# Changing a nanobody against the toxin RelE

The target was the addiction module toxin RelE from an unclassified Helicobacter: MSLNPDLVAKFFEIIELMDRINSANLGMPYTKSLNNGLFEIRLKAKSGIARSVFCYFEKNSIVILHTFVKKSQKTPIKDINICIQRKKDLLNEK

The starting nanobody was: QVQLVESGGGSVQAGGSLRLSCAASGSNSNPNLQGWYRQAPGKQRELVAAITRRSILVYADFVKGRFTISRDNAKNTVYLQMNSLKPEDTAVYYCKAKVSDGPDDEGEEVYWGQGTQVTVSS

This is the structural model for those sequences.
């Protein structure tokens, strides 16, 4: 993960909050539901903006699939495809 | 207050596997976050994998699919199963635990192990 340090700190602040309250459903502006069982964590700090995509796994586990810096002008289709593939890989090891 | 001891490092050929263990001892060990970091010569220490108290799992992009973090709460031990090792995985691997002493993150303490060497030859 090659995020700037302030974005990394923000990421772990959110992860630890989810853990403390035992819920990944924080809602906007912190999280947003995507399609197909994917959810995003919305990260904002002085150095920029990033997204971290996760899915639920097994009973109560959450797996962070992919984290990327958000560029202002492009849809992150490549990054969404990575998330979709990693979710498939995670679930197919049943 | 918390002591972390890593084990399981060593030398393997590319494609091999190793299992790292991080045993915690000391006062009430109820860490908010535990994980593995690595540092290769001349590089900064970087996250490999982390697990929260309620099992939110985080993997660095470079190790997903090959490494699995897990925890045995009865033994106060966190594991890193490393499969399909590559020469670029050669580094000292450090265990980390982050403990908060309240509902807020004030009084946060971070503990590191001494490190265990992993060497992957081609």
């Amino acid at each position: 993960m090659s995020l700037n340090p302030d974005l990394v700190a923000k990421f772990f602040e959110i992860i630890e909050l989810m853990d403390r309250i035992n819920s990944a459903n924080l809602g906007m502006p912190y999280t947003k539901s995507l399609n197909n069982g994917l959810f995003e964590i919305r990260l904002k700090a002085k150095s920029g903006i990033a997204r971290s995509v996760f899915c639920y796994f097994e009973k109560n586990s959450i797996v962070i699939l992919h984290t990327f810096v958000k560029k202002s002008q492009k849809t992150p289709i490549k990054d969404i495809n990575i998330c979709i593939q990693r979710k498939k890989d995670l679930l197919n090891e049943k | 207050q918390v002591q972390l001891v890593e084990s399981g490092g060593g030398s393997v050929q590319a494609g091999g596997s190793l299992r790292l263990s991080c045993a915690a001892s000391g006062s009430n060990s109820n860490p908010n976050l535990q994980g593995w970091y690595r540092q290769a010569p001349g590089k900064q220490r970087e996250l490999v994998a982390a697990i929260t108290r309620r099992s939110i799992l985080v993997y660095a992009d470079f190790v997903k699919g090959r490494f699995t973090i897990s925890r045995d709460n009865a033994k106060n031990t966190v594991y890193l199963q490393m499969n399909s090792l590559k020469p670029e995985d050669t580094a000292v691997y450090y265990c980390k635990a982050k403990v908060s002493d309240g509902p807020d993150d004030e009084g946060e303490e971070v503990y590191w192990g001494q490190g265990t060497q992993v060497t992957v030859s081609s």

The site combined a target helix, carrying F12, I15, E16, M18 and D19, with a neighbouring strand around I62 and I64. The binder's CDR2 lay against both, while its L33 (CDR1) met target F12 and its K98 (CDR3) formed a salt bridge with target E16. Numbering is sequential along each chain, not by an antibody scheme.

All structures and binding effects here were computed, not measured, and may be mistaken. Each round changed the best design so far, called the reference.

## R53K

With R53K in place, predicted binding stayed level, and the reference was kept. Both side chains only grazed target D19 from CDR2, so either positive residue seemed acceptable beside that acid.

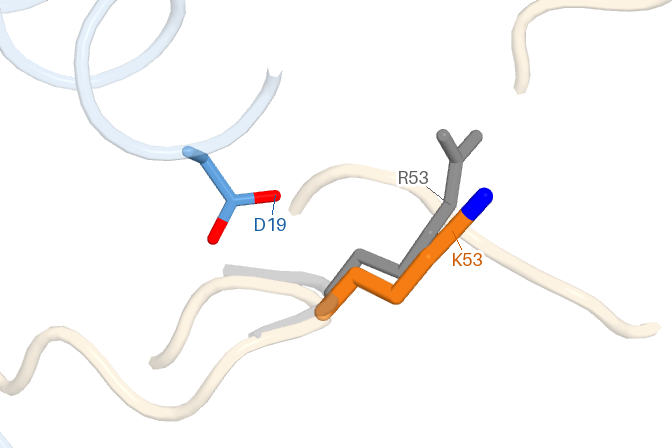
R53K beside D19, with the old side chain gray, the new one orange and target residues blue. Throughout, dashed lines are the polar contacts of just the one model drawn; only those that persist from model to model count as bonds in the text.

## R53E

R53E seemed to diminish predicted affinity sharply. No reliable pose emerged, plausibly because the glutamate brought negative charge near target D19.

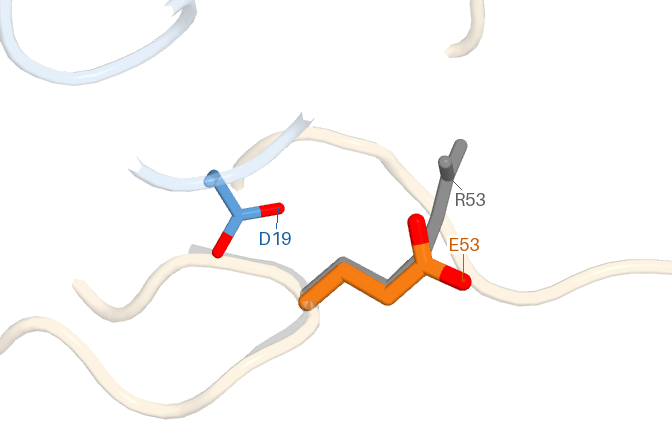
R53E with target D19.

## L57I/P103N

Predicted binding after L57I/P103N was on par with the reference, and neither change was kept. In CDR2, I57 preserved the backbone pairing with target I62 and I64 and added packing against V63. In CDR3, N103 lost the proline's backbone hydrogen bond to target R20.

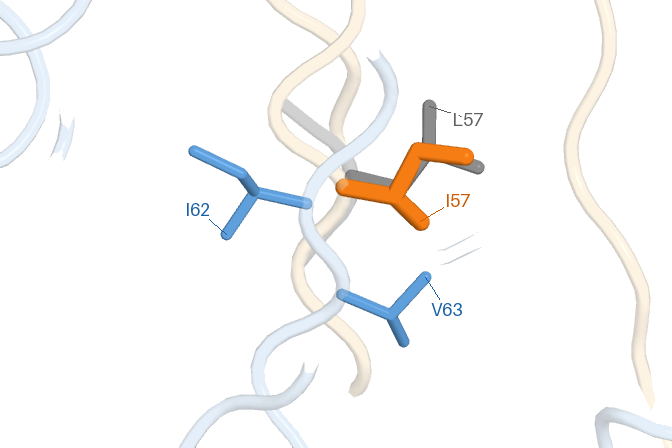
L57I with target I62 and V63.

## R54K

With R54K in place, modelled binding held steady, and the reference stood. Lysine reproduced this CDR2 arginine's hydrogen bonds to target D19 and its packing against D19 and N22, suggesting that the guanidinium group was dispensable.

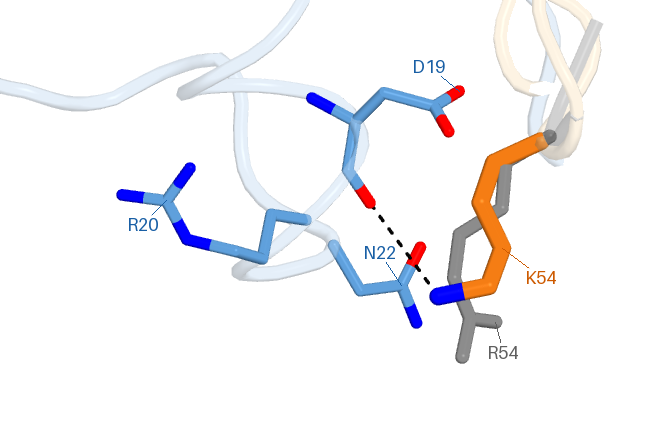
R54K with target D19, R20 and N22.

## L57K

L57K was predicted to enhance affinity and became the reference. The pose shifted: the backbone at 57 now paired with target N60 and I62 instead of I62 and I64, and the lysine packed against target S61. Binder V58 reached target I15, and binder N32 gained a hydrogen bond to target E16. The benefit may have come from this new strand register, since lysine formed no salt bridge.

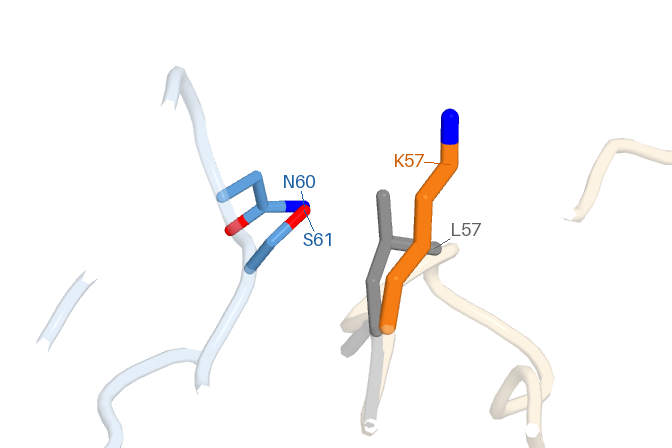
L57K with target N60 and S61, the old binder laid onto the new pose.

## Y59F/D105S

Computed binding after Y59F/D105S was worse than that of the reference. Binder Y59 had packed against target S61 and V63 and paired backbones with I62 and I64; phenylalanine kept only the V63 contact as the pose shifted. In CDR3, S105 removed a negative charge near target E13 and E16. That should have helped, so I suspect the lost pairing, though neither change was tested alone.

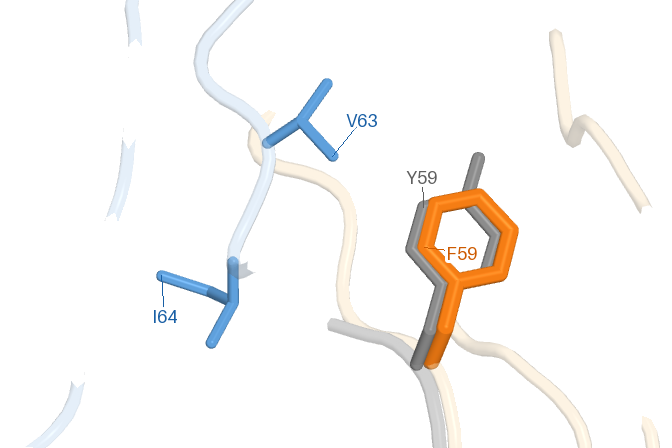
Y59F with target V63 and I64, the old binder laid onto the new pose.

## L33K/V58G

With L33K/V58G in place, predicted binding fell steeply, leaving no dependable pose. Binder L33 had rested on target F12, and V58 on target I15, I62 and I64. Putting a charge at the first hydrophobic contact or emptying the second could each have been responsible.

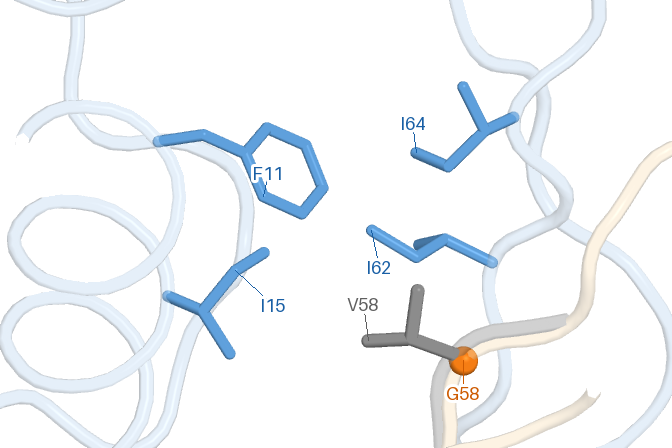
V58G with target F11, I15, I62 and I64, the variant laid onto the earlier pose.

## L33F/V58W

L33F/V58W appeared to weaken modelled affinity greatly, and the complex could not be placed with confidence. Both positions remained hydrophobic, but the rings may have been too bulky, particularly tryptophan between the target's helix and strand.

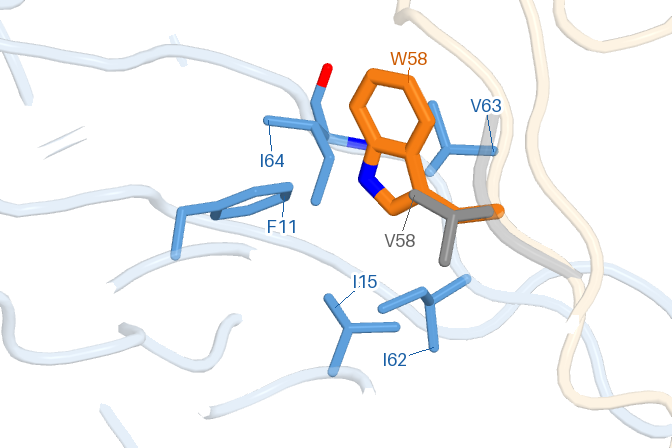
V58W with target F11, I15 and I62 to I64, the variant laid onto the earlier pose.

## T52V/I56P

Predicted binding after T52V/I56P was better than that of the reference, and both changes were carried forward. In CDR2, V52 gave up threonine's hydrogen bond to target D19 but still packed there. P56 kept the contact with target M18 and exchanged N22 for I62, while binder S55 gained a hydrogen bond to target N22. The loop may have settled more comfortably, but neither change can take sole credit.

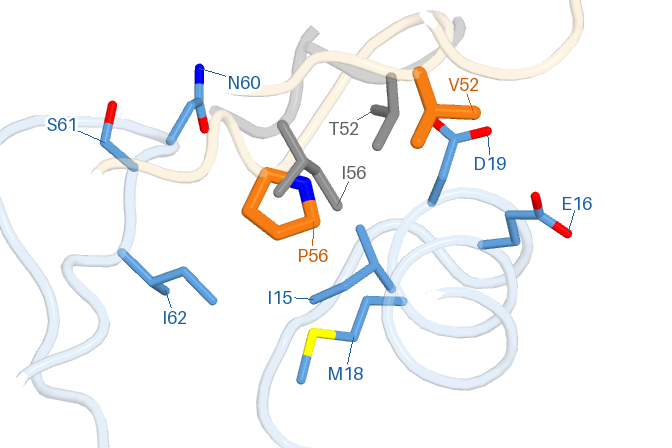
T52V/I56P with target residues including M18, D19 and I62.

## A50V/V52R

With A50V/V52R in place, expected binding dropped far, and no convincing pose remained. Binder A50 had only brushed target F12, and V52 had packed on target D19. Arginine might have complemented that acid, but both replacements added bulk, perhaps more than the interface could hold.

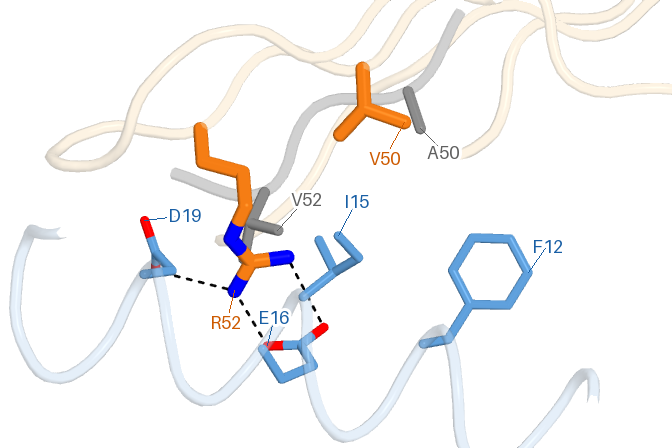
A50V/V52R with target F12, I15, E16 and D19.

## V58I

V58I seemed to reduce predicted affinity severely. Isoleucine touched the same target residues as valine, I15, I62 and I64, so the contacts did not explain the loss. A tight size limit would fit this result and the glycine and tryptophan variants, if valine just filled the space.

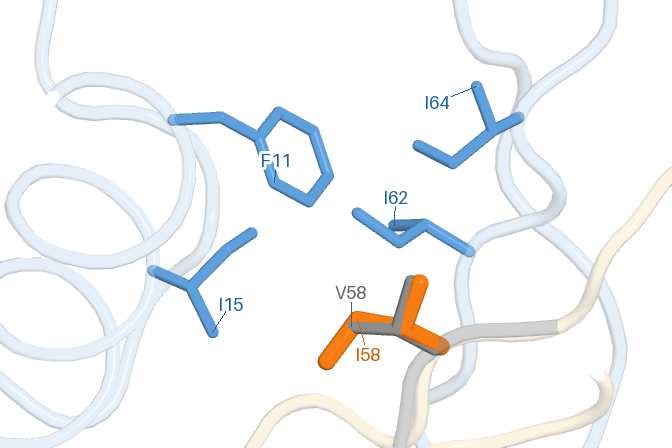
V58I with target F11, I15, I62 and I64.

## S55D

Modelled binding after S55D was far below that of the reference, with no trustworthy pose. This CDR2 serine had hydrogen-bonded to target N22 and packed against N60. Aspartate may have been repelled by nearby target D19.

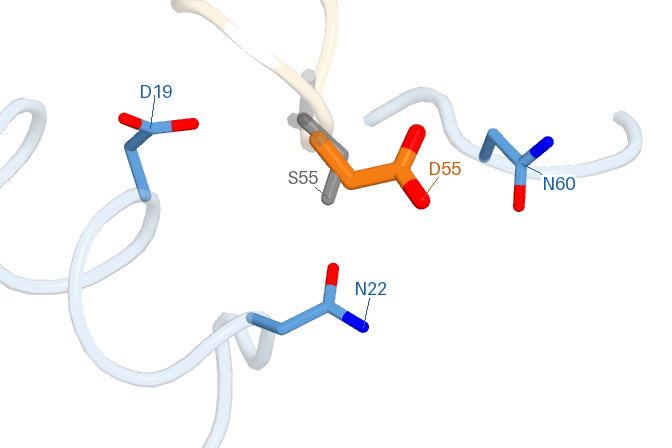
S55D with target D19, N22 and N60.

## R53S

With R53S in place, predicted binding fell markedly. In this reference, R53 packed against target D19 and formed a salt bridge with it; serine offered hydrogen bonds instead. Together with the lysine and glutamate results, this suggested that positive charge mattered here.

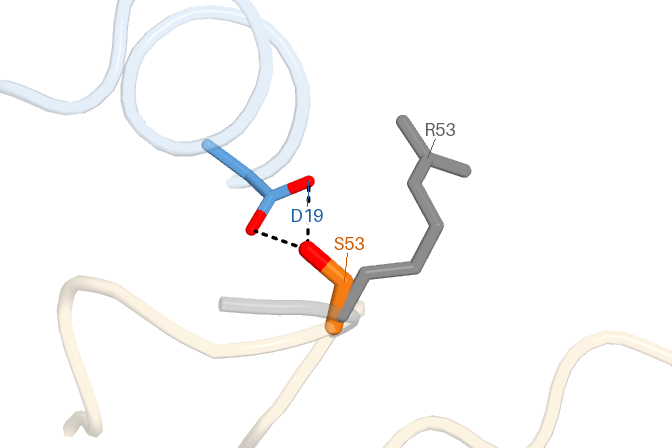
R53S with target D19.

## P56L

P56L was predicted to raise affinity and became the reference. Proline had packed against target M18 and I62. Leucine kept M18, packed against D19 and made a backbone hydrogen bond to it, plausibly using the amide hydrogen that proline lacks. Binder R54 also regained packing on target D19, although S55 lost its hydrogen bond to target N22.

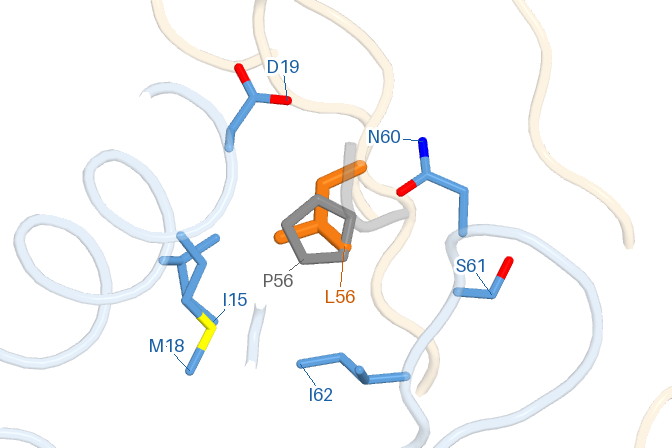
P56L with target residues including M18, D19 and I62.

## Y59L/K98P

Computed binding after Y59L/K98P was much worse than that of the reference. L59 preserved the strand pairing but packed against target F57 and V63 instead of S61. P98 abolished the salt bridge to target E16 and may have strained CDR3. Either change could have done the damage.

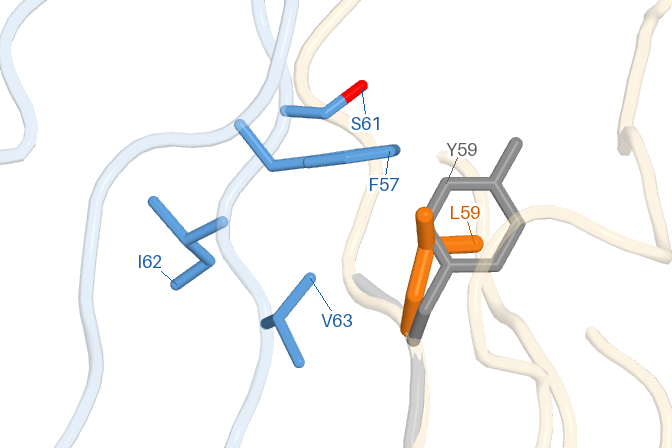
Y59L with target F57, S61, I62 and V63.

## N32L/Y59I

With N32L/Y59I in place, predicted binding declined steeply. In CDR1, leucine could not replace asparagine's hydrogen bond to target E16. I59 kept the backbone pairing but lost the packing on target S61, a contact absent in every replacement of this tyrosine.

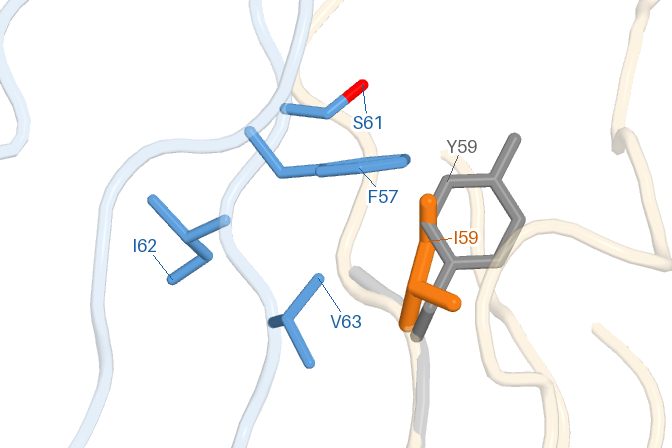
Y59I with target F57, S61, I62 and V63.

## L33N/L56V

L33N/L56V appeared to cut modelled affinity heavily. N33 only skimmed target F12 and E16, while the shorter V56 held on to target D19 but no longer reached M18. Thinner hydrophobic packing at either position was a likely cause.

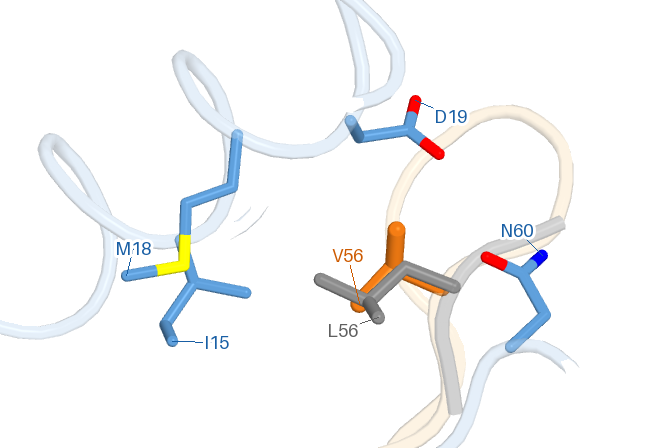
L56V with target I15, M18, D19 and N60.

## R54N/V58K

Predicted binding after R54N/V58K was far poorer than that of the reference, and no credible pose was found. Binder R54 had packed on target D19 and hydrogen-bonded to D19 and the R20 backbone. Asparagine may have been too short, while K58 would have put a charge among target I15, I62 and I64.

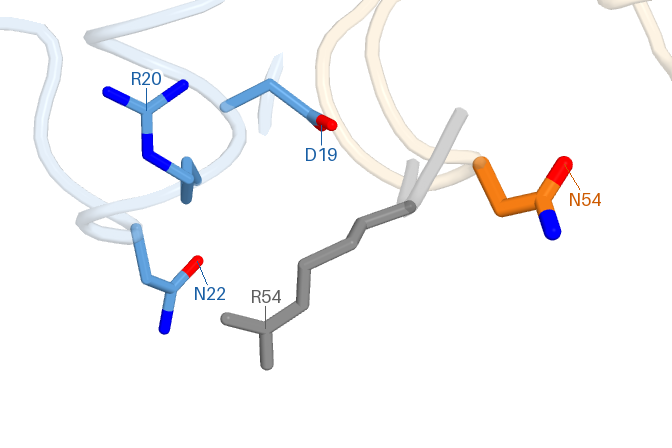
R54N with target D19, R20 and N22, the variant laid onto the earlier pose.

## What this target wants

The best design carried T52V, I56L and L57K. It had a confidently modelled interface and was predicted to bind far better than the start: QVQLVESGGGSVQAGGSLRLSCAASGSNSNPNLQGWYRQAPGKQRELVAAIVRRSLKVYADFVKGRFTISRDNAKNTVYLQMNSLKPEDTAVYYCKAKVSDGPDDEGEEVYWGQGTQVTVSS

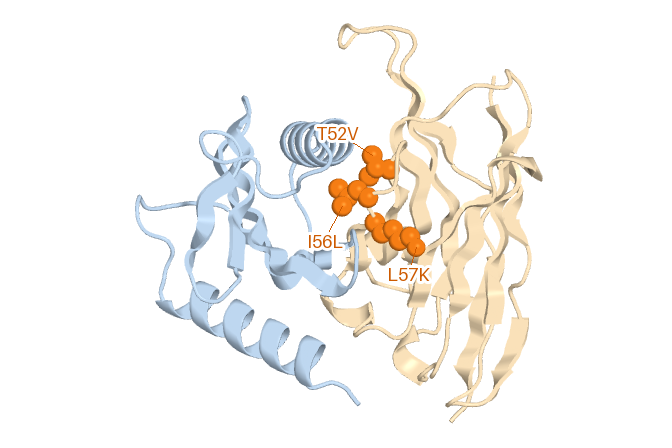
The final complex, with the target pale blue, the binder pale orange and side chains differing from the start as orange spheres.

The predictions favored a CDR2 that paired its backbone with the target from N60 to I64, with lysine at 57 and tyrosine at 59 lying against target S61. Binder position 58 wanted valine against target I15, I62 and I64, where even isoleucine was costly. Leucine suited position 56, spanning target M18 and D19.

Around target D19, the models favored arginine or lysine at binder 53 and 54, a compact residue such as valine at 52, and no acid at 53 or 55. They also supported keeping binder L33 on target F12 and binder N32 and K98 on target E16, though that evidence came only from paired changes. Added bulk or buried charge between the target's helix and strand looked best avoided.